# Designing an antibody Fv against a Nudix hydrolase domain protein

The target is a Nudix hydrolase domain-containing protein from Bacillaceae. Its site, mostly helices and loops, mixes glutamates with hydrophobic side chains.

Target sequence: MKEYVVGLIFDNNMEHVLMLKRAKEPYGDLYNGVGGKIEPTESPKEAMIRETEEEIGLTPEFFTKTNHLLSLTLPTSVQLEVFYSILNVDKETLIFEKETREGILEWLSIKEDNLLDASNSLIAGDGNIAYFTQFALNLENK

Starting Fv: VH: DVKLQESGGGLVQPGGSLKLSCAASGFTFSRYSMSWVRQTPEKRLEWVAYIKNDGSETYYPDTVKGRFTISRDNAKNTLYLQMNSLKEDTAMYYCARLFSGHLKRTAMGVWGAGTTVTVSS VL: DIQMTQSPSSLSASLGGKVTITCKASQDINKLLAWYQHKPGKGPRLLIHYASLQPPGIPSRFSGSGSGRDYSFSISNLEPEDIATYYCLQFYDGNTFGGGTKLEIK

The two are predicted to dock like this:
Amino acid sequence: MKEYVVGLIFDNNMEHVLMLKRAKEPYGDLYNGVGGKIEPTESPKEAMIRETEEEIGLTPEFFTKTNHLLSLTLPTSVQLEVFYSILNVDKETLIFEKETREGILEWLSIKEDNLLDASNSLIAGDGNIAYFTQFALNLENK
Amino acid sequence: DVKLQESGGGLVQPGGSLKLSCAASGFTFSRYSMSWVRQTPEKRLEWVAYIKNDGSETYYPDTVKGRFTISRDNAKNTLYLQMNSLKEDTAMYYCARLFSGHLKRTAMGVWGAGTTVTVSS
Amino acid sequence: DIQMTQSPSSLSASLGGKVTITCKASQDINKLLAWYQHKPGKGPRLLIHYASLQPPGIPSRFSGSGSGRDYSFSISNLEPEDIATYYCLQFYDGNTFGGGTKLEIK
């Protein structure tokens, strides 16, 4: 069983999600959350914190909260632990290198970029990201 | 535990050269940009070099440009500073890990304890 | 080059008290400022990131604020372990440290 984390990083008013378009498979050229493998000695939350720092550069103080959203077992014998985080600063104070060798990082608007549309062809996860986004919004009464 | 340990400091004559090393452990070294910062005898802190996580970009202030070279060996988890044509460079030299990833403008999050370089004139 | 003017250069205070240190930048640095604690024989320790954010493990008695050109750092409930030199750093364009503030506890 391979174990992974994925995190949805929301801006402080939960109108945007920070998304990474990775160059490599399985979701090449599709937007996904931050994440990666859980190492054998890590809890899922420890892995989420580590991957967020390593991929994005954000440590826990940048967030008002980082919550476990759900666990999902995929048909491919993959265990996925899903988290969401809410920024503690205005997203405009964060200056990101948009394009790196690992992919393209962008803020996507939940409304304008149709992140709640499970058929959105630009988003990885076969509609799951739309579900995760809506669930996080519901937990935060948005 | 994240740890940075500098070495290679010492006494050197003006015009001489010295190479500093910084051994990194407790984190994925190849994912983090790194810097060297020095503390002068007057207790001022001065940034002296930056290197991107993959080594593709380096930056220096004018005070050391052309004399200092930052480099890294990601397979050995080691950061280096080659210092040539030494002059008013007496200081405690620290290696420092920046916050990583796509975030462009970051502070130094973790520092070593430093190594002393003395240029006798 | 962005200049950082840190005040005061030294400071003496009582245990349990509160101190405030300021840094003024020569231009707007958009909260891209950090505060460090430095003790002899050790590397600097990041206390405040992005003007006001406390990294994990930093006691809540350390705080920062400010915007534009004007930034403040405060230590409340002073403890003996707070004896150190404190520096601000701007990282908006290049890296410039303030001149430092030596804190003594009387």
């Amino acid at each position: 069983m391979k174990e992974y984390v994925v995190g949805l990083i929301f801006d402080n008013n939960m109108e945007h999600v920070l998304m990474l378009k990775r160059a490599k498979e399985p979701y090449g050229d599709l937007y996904n959350g931050v994440g990666g493998k859980i190492e054998p000695t890590e809890s899922p939350k420890e892995a989420m914190i580590r991957e967020t720092e390593e991929e994005i550069g954000l440590t826990p103080e940048f967030f008002t909260k980082t919550n476990h959203l759900l666990s999902l077992t995929l048909p491919t014998s993959v265990q996925l632990e899903v988290f969401y985080s809410i920024l503690n600063v205005d997203k405009e104070t964060l200056i990101f290198e948009k394009e790196t060798r690992e992919g393209i990082l962008e803020w996507l608007s939940i409304k304008e970029d149709n992140l709640l549309d499970a058929s959105n062809s630009l988003i990885a996860g076969d509609g799951n990201i739309a579900y995760f986004t809506q669930f996080a919004l519901n937990l935060e009464n948005k | 535990d994240v740890k940075l340990q500098e070495s290679g400091g010492g006494l050197v004559q003006p015009g001489g050269s010295l190479k500093l090393s910084c051994a990194a452990s407790g984190f994925t070294f190849s994912r983090y940009s790194m810097s060297w910062v020095r503390q002068t005898p007057e207790k001022r802190l001065e940034w002296v070099a930056y290197i991107k996580n993959d080594g593709s970009e380096t930056y220096y202030p004018d005070t050391v440009k052309g004399r200092f070279t930052i480099s890294r060996d990601n397979a050995k988890n080691t950061l280096y500073l080659q210092m040539n044509s030494l002059k008013e460079d007496t200081a405690m030299y620290y290696c420092a890990r920046l916050f990583s990833g796509h975030l462009k403008r970051t502070a130094m999050g973790v520092w070593g304890a430093g190594t002393t370089v003395t240029v006798s004139s | 080059d962005i200049q950082m003017t840190q005040s005061p250069s030294s400071l003496s205070a009582s245990l349990g008290g509160k101190v405030t240190i300021t840094c003024k930048a020569s231009q707007d640095i958009n909260k891209l400022l950090a505060w460090y604690q430095h003790k002899p024989g050790k590397g600097p320790r990041l206390l405040i990131h992005y003007a006001s954010l406390q990294p994990p493990g930093i006691p809540s008695r350390f705080s920062g604020s400010g915007s534009g050109r004007d930034y403040s750092f405060s230590i409340s409930n002073l403890e003996p372990e707070d004896i150190a030199t404190y520096y601000c750093l701007q990282f908006y364009d290049g890296n410039t440290f303030g001149g430092g503030t030596k804190l003594e506890i009387k």

All structures and binding outcomes here are predictions, with no measured affinities behind them. Numbering is sequential along each chain. Each candidate is made from, and compared with, the parent sequence, meaning the best design so far.

## Candidate 1

What do light-chain H49L and L53Y do together?

The modelled interaction gets much weaker. In the parent sequence, light-chain His49 and Leu53 both rest against target Phe62, and Leu53 also meets target Glu61 and Val89. The candidate cannot be placed reliably, so disruption of this patch is only an inference.

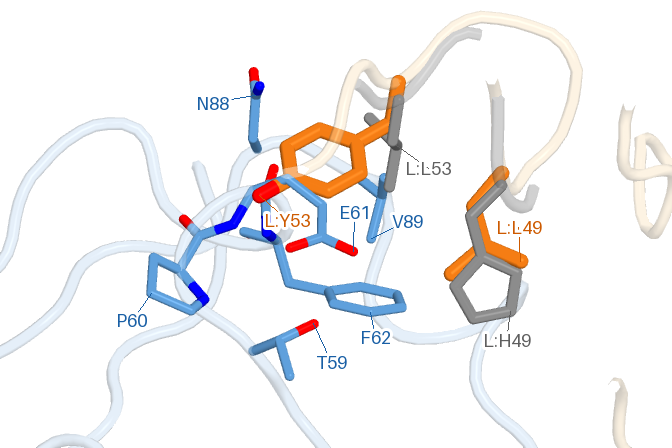
Light-chain H49L and L53Y overlaid on the parent pose near target Glu61, Phe62 and Val89, with old side chains gray, new ones orange and target residues blue. In every panel, a dashed line is a polar contact in that particular model; the text follows the consensus of the predictions, so the two can differ.

## Candidate 2

Does light-chain Q54N matter?

Predicted binding is about the same, and the parent sequence stays. Either amide only grazes target Glu61, so shortening it probably costs little.

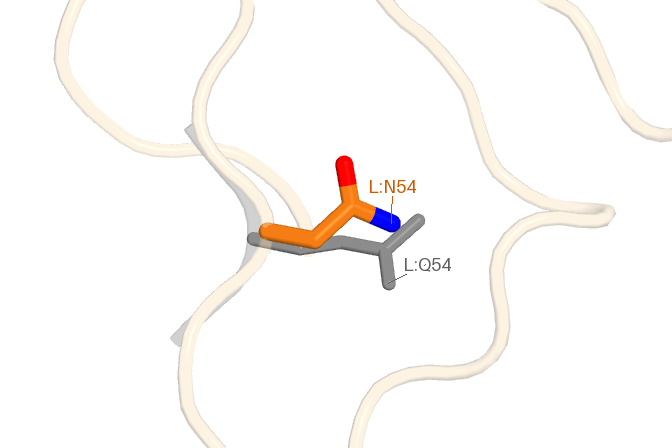
Light-chain Q54N, with no target residue near enough to draw.

## Candidate 3

How does heavy-chain S100Y fare with light-chain L32V and L53P?

This candidate is expected to be a weaker binder. Heavy-chain Tyr100 lies against target Glu54 but lacks serine's backbone hydrogen bond to target Gly57. Light-chain Pro53 loses target Phe62, while position 32 still just brushes target Thr93. Despite new packing elsewhere, the salt bridge from heavy-chain Lys52 to target Glu97 also goes. Any of these losses could contribute.

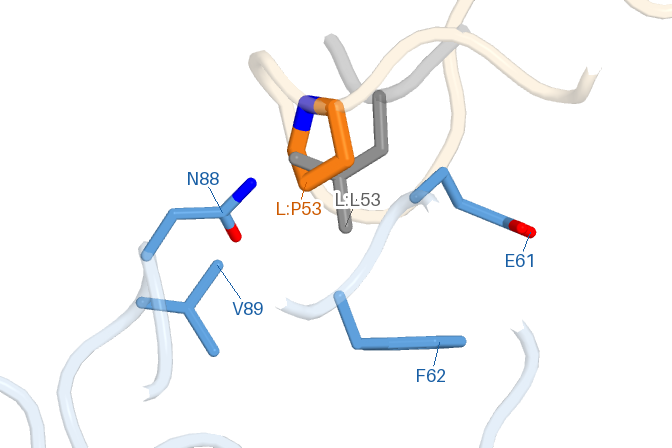
Light-chain L53P beside target Glu61, Phe62, Asn88 and Val89.

## Candidate 4

What follows from heavy-chain Y32T, G101N and L103F?

A much weaker binder is expected, with no dependable pose. In the parent sequence, heavy-chain Tyr32 hydrogen-bonds to target Glu53, Gly101 skims target residues 53 to 57, and Leu103 nestles against target Gly57, Leu94 and Phe96. Larger side chains may crowd CDR-H3, though no replacement is isolated.

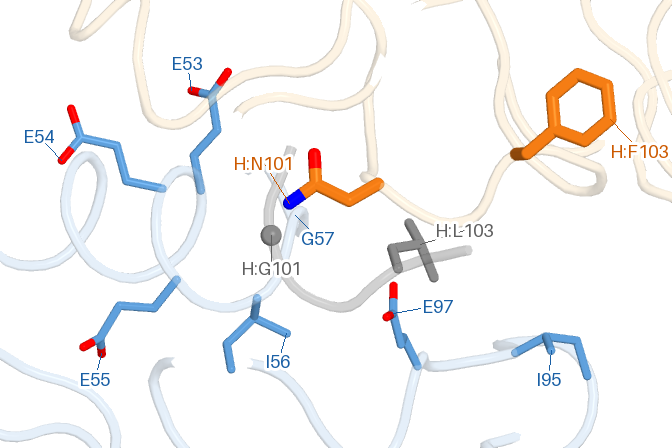
Heavy-chain G101N and L103F overlaid on the parent pose near target Glu53 to Gly57, Ile95 and Glu97.

## Candidate 5

What about heavy-chain S100R and K104L?

The modelled interaction gets stronger, and this becomes the parent sequence. Heavy-chain Arg100 trades the backbone bond to target Gly57 for packing against target Glu53 and Glu54, whose negative charge plausibly suits it. Heavy-chain Leu104 keeps lysine's backbone bond to target Ile95 and its packing along Ile95, Phe96 and Glu97, a partly hydrophobic stretch that may prefer leucine.

Neither replacement can take sole credit. Elsewhere, heavy-chain Tyr32 loses its hydrogen bond, and heavy-chain Arg31 now sits near the like-charged target Arg101.

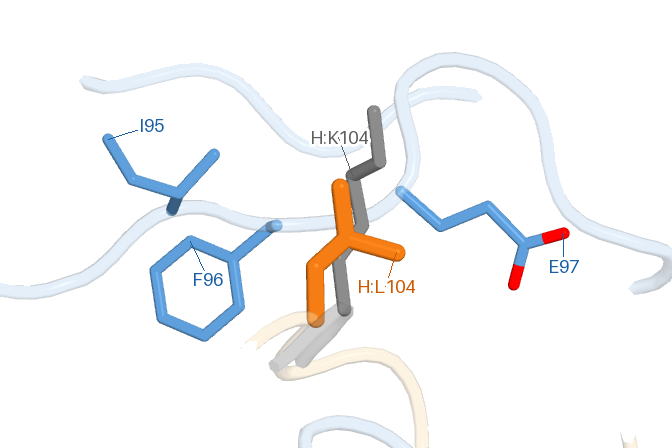
Heavy-chain K104L beside target Ile95, Phe96 and Glu97.

## Candidate 6

How does heavy-chain H102F affect binding?

It weakens the modelled interaction. Phenylalanine keeps the backbone bonds to target Ile56 and Glu97 and adds packing with target Leu20, Phe96 and Gly103. It cannot make histidine's side-chain hydrogen bond to Glu97, which suggests that polarity is worth more here than extra hydrophobic contact.

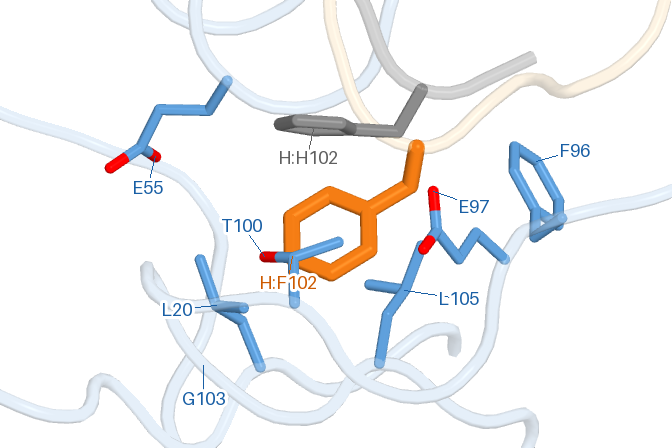
Heavy-chain H102F among target Leu20, Phe96, Glu97, Thr100 and Leu105.

## Candidate 7

What comes of light-chain L53I?

The result is expected to be a weaker binder. Isoleucine still meets target Glu61, Phe62 and Val89 but loses Asn88, which leucine reaches in the current parent sequence. Branching closer to the backbone may fit this surface less well.

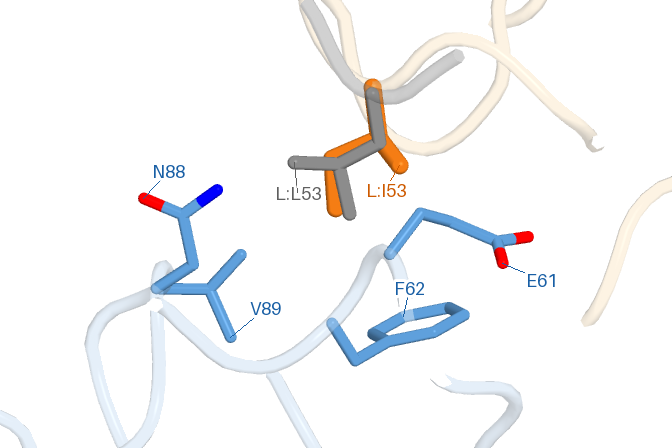
Light-chain L53I beside target Glu61, Phe62, Asn88 and Val89.

## Candidate 8

What does heavy-chain N53R do?

A stronger binder is expected, and the replacement is carried forward. Asparagine has no lasting contact with the target, whereas arginine forms a salt bridge with target Glu97. As this is the only replacement, the longer reach and positive charge are the likely cause.

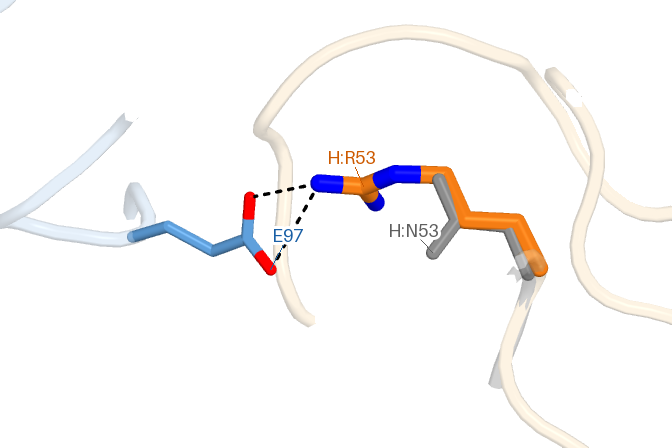
Heavy-chain N53R beside target Glu97.

## Candidate 9

How does heavy-chain H102Y combine with light-chain Y50S and L53K?

The modelled interaction gets far weaker, and no trustworthy pose emerges. In the parent sequence, heavy-chain His102 hydrogen-bonds to target Glu97 and Glu102, while light-chain Tyr50 and Leu53 together cover target Phe62, Val89 and Leu94. The replacements probably disturb both the polar and the hydrophobic contacts.

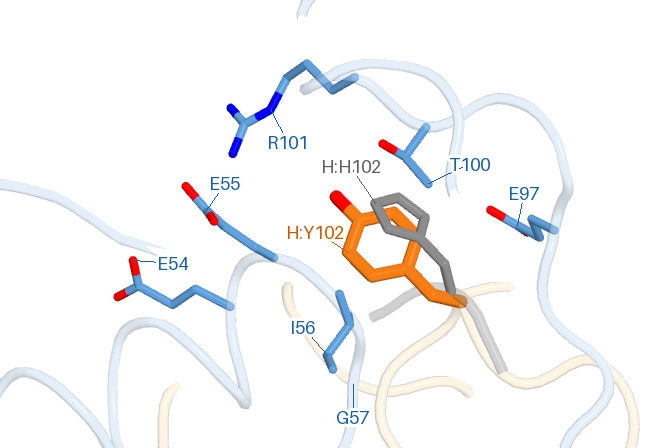
Heavy-chain H102Y near target Glu55, Ile56, Glu97 and Thr100.

## Candidate 10

What happens with heavy-chain R31S and R100S plus light-chain N30K?

The modelled interaction holds about level, so none is kept. Heavy-chain Ser31 removes the like charge near target Arg101, and Ser100 swaps packing against target Glu53 and Glu54 for a hydrogen bond to the Gly57 backbone. Light-chain position 30 stays peripheral. Heavy-chain His102 loses some contacts and gains others, so the effects may cancel.

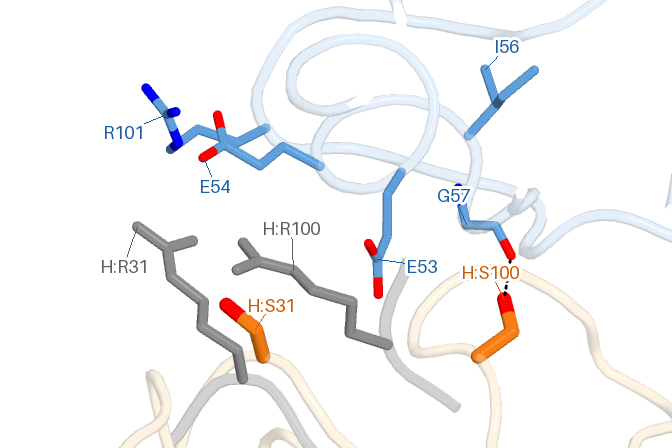
Heavy-chain R31S and R100S with target Glu53, Glu54, Gly57 and Arg101.

## Candidate 11

Do light-chain N30Q and Q54N change anything?

Expected binding hardly moves, and the parent sequence stands. Both replacements preserve an amide at the interface rim, where Gln30 only brushes target Thr93 and Asn54 only brushes target Glu61.

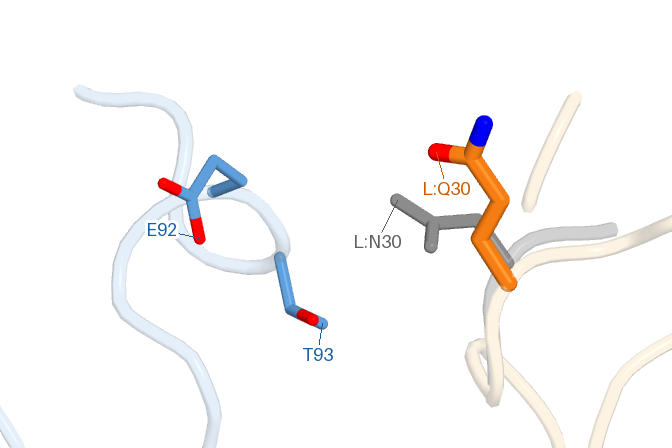
Light-chain N30Q near target Glu92 and Thr93.

## Candidate 12

And light-chain Q54R?

It is expected to bind about as well as the parent sequence and is not kept. Like glutamine, arginine scarcely reaches target Glu61, and no salt bridge forms despite the opposite charges.

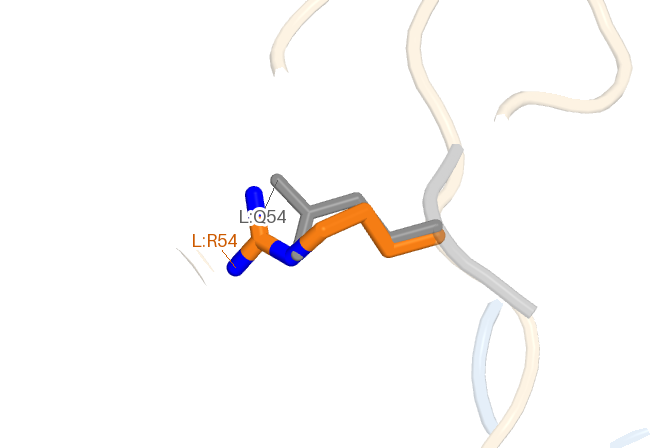
Light-chain Q54R, with no target residue within drawing range.

## Candidate 13

What is the effect of heavy-chain R100K and G101M?

This candidate is expected to be a much weaker binder. Heavy-chain Lys100 leaves target Glu53 and Glu54 for Thr59 and Phe62, while Met101 presses against target Glu54. Heavy-chain His102 loses its backbone bond to target Ile56, and heavy-chain Lys52 its salt bridge. A side chain in glycine's place may displace the loop.

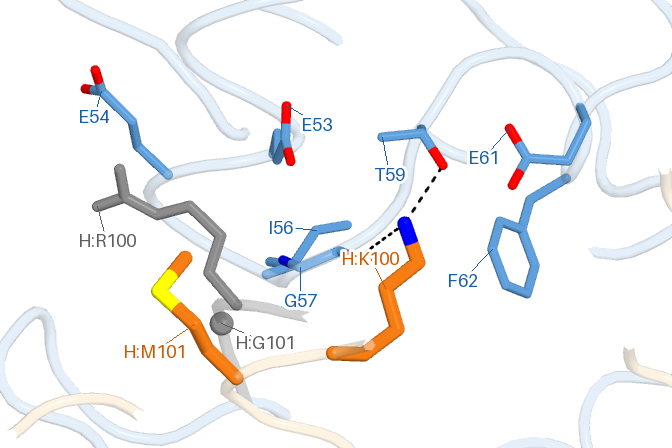
Heavy-chain R100K and G101M among target Glu53, Glu54, Thr59 and Phe62.

## Candidate 14

Does heavy-chain G109D make a difference?

The modelled interaction is essentially unchanged, and the parent sequence stays. Neither residue holds a contact with the target. Elsewhere, light-chain His49 gains a hydrogen bond and packing with target Glu61, while heavy-chain Leu103 loses target Phe62.

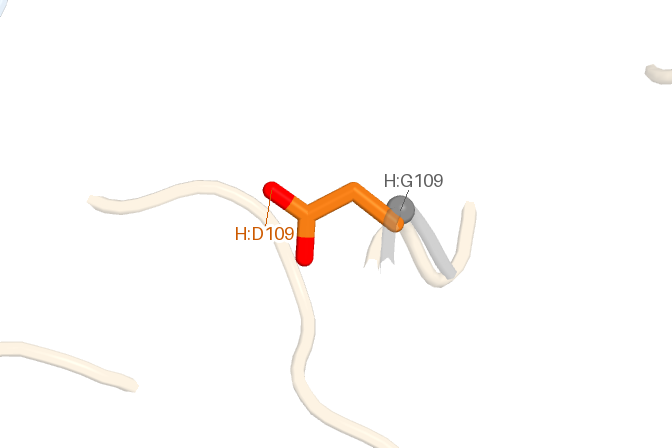
Heavy-chain G109D, with no target residue close enough to show.

## Candidate 15

Where do heavy-chain G101W and H102V lead, together with light-chain P55K?

They give a far weaker modelled interaction. Heavy-chain Trp101 lies against target Thr100, instead of the stretch that glycine skims. Heavy-chain Val102 keeps the backbone bond to target Glu97 but loses histidine's other hydrogen bonds. Light-chain position 55 remains marginal, so the CDR-H3 replacements are the likelier cause.

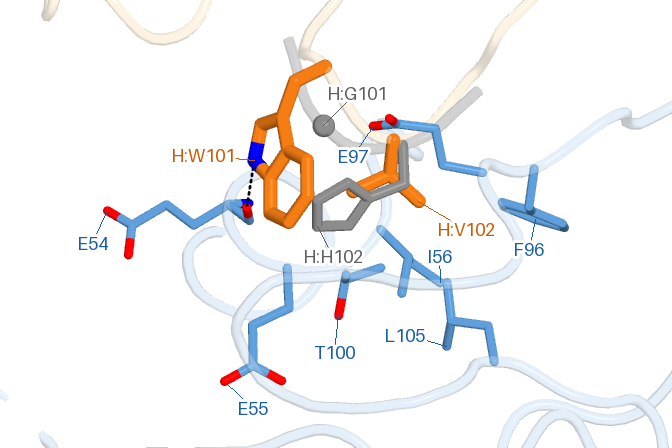
Heavy-chain G101W and H102V among target Ile56, Phe96, Glu97 and Thr100.

## Candidate 16

How do heavy-chain R31S, R105K and G109D fare?

The modelled interaction gets stronger, and all three enter the parent sequence. Ser31 removes a possible repulsion from target Arg101. Lys105, like arginine, only grazes target Ile95, and Asp109 has no stable target contact. Light-chain His49 again engages target Glu61.

The contacts do not fully explain the gain, since G109D is neutral alone and R31S is part of a neutral combination in candidate 10.

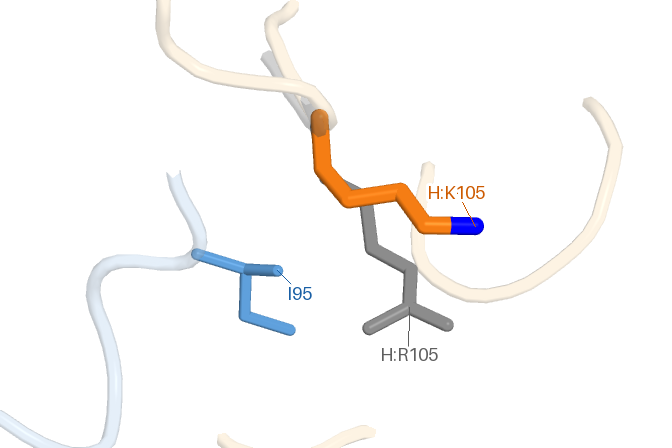
Heavy-chain R105K near target Ile95.

## Candidate 17

What results from heavy-chain F99A, R100S and H102F?

A weaker binder is expected. Ala99 gives up the packing against target Thr59, and Ser100 exchanges target Glu53 and Glu54 for Gly57. Phe102 loses the side-chain hydrogen bonds to target Glu97 and Glu102 and the backbone bond to target Ile56. Light-chain His49 also loses its contacts. This agrees with candidate 6, although all three replacements may contribute.

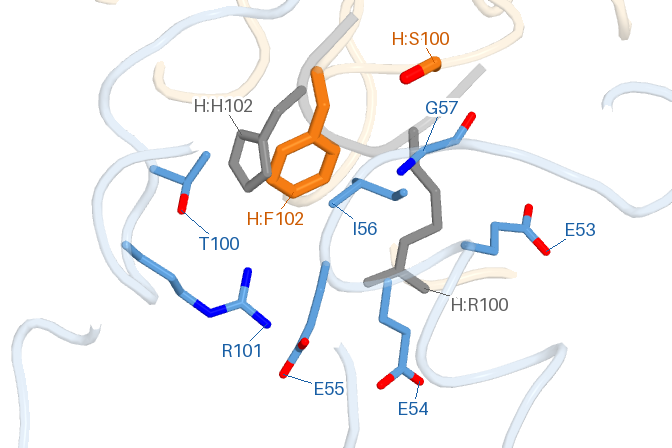
Heavy-chain R100S and H102F near target Glu53 to Gly57 and Thr100.

## The resulting design

Candidate 16 is the best overall and is expected to be a much stronger binder than the starting Fv, with a confidently predicted interface. It carries heavy-chain R31S, N53R, S100R, K104L, R105K and G109D, and its light chain is unchanged.

Final Fv: VH: DVKLQESGGGLVQPGGSLKLSCAASGFTFSSYSMSWVRQTPEKRLEWVAYIKRDGSETYYPDTVKGRFTISRDNAKNTLYLQMNSLKEDTAMYYCARLFRGHLLKTAMDVWGAGTTVTVSS VL: DIQMTQSPSSLSASLGGKVTITCKASQDINKLLAWYQHKPGKGPRLLIHYASLQPPGIPSRFSGSGSGRDYSFSISNLEPEDIATYYCLQFYDGNTFGGGTKLEIK

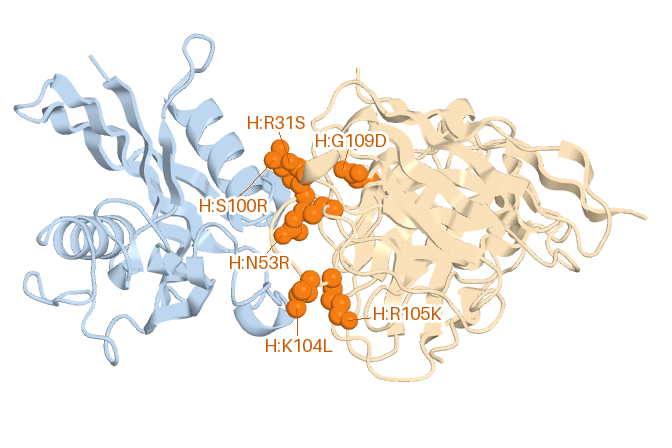
The whole final complex, with the target pale blue, the binder pale orange and side chains that differ from the start as orange spheres.

## What does this target want from a binder?

The predictions favor a heavy-chain CDR-H3 that pairs its backbone with target Ile56, Ile95 and Glu97. Within that loop, His102 supplies hydrogen bonds to target glutamates, while Phe99, Leu103 and Leu104 provide hydrophobic packing. They also favor positive side chains that reach acidic ones: heavy-chain Lys52 and Arg53 at target Glu97 and, less certainly, heavy-chain Arg100 at target Glu53 and Glu54. Around target Phe62, they favor keeping the rings of light-chain His49 and Tyr50 and the particular shape of Leu53.

The predictions argue against phenylalanine at heavy-chain 102 and even isoleucine at light-chain 53. Enlarging heavy-chain Gly101 also looks costly, though it is tested only in combinations. Replacements at light-chain 30 and 54, on the rim, offer little predicted benefit.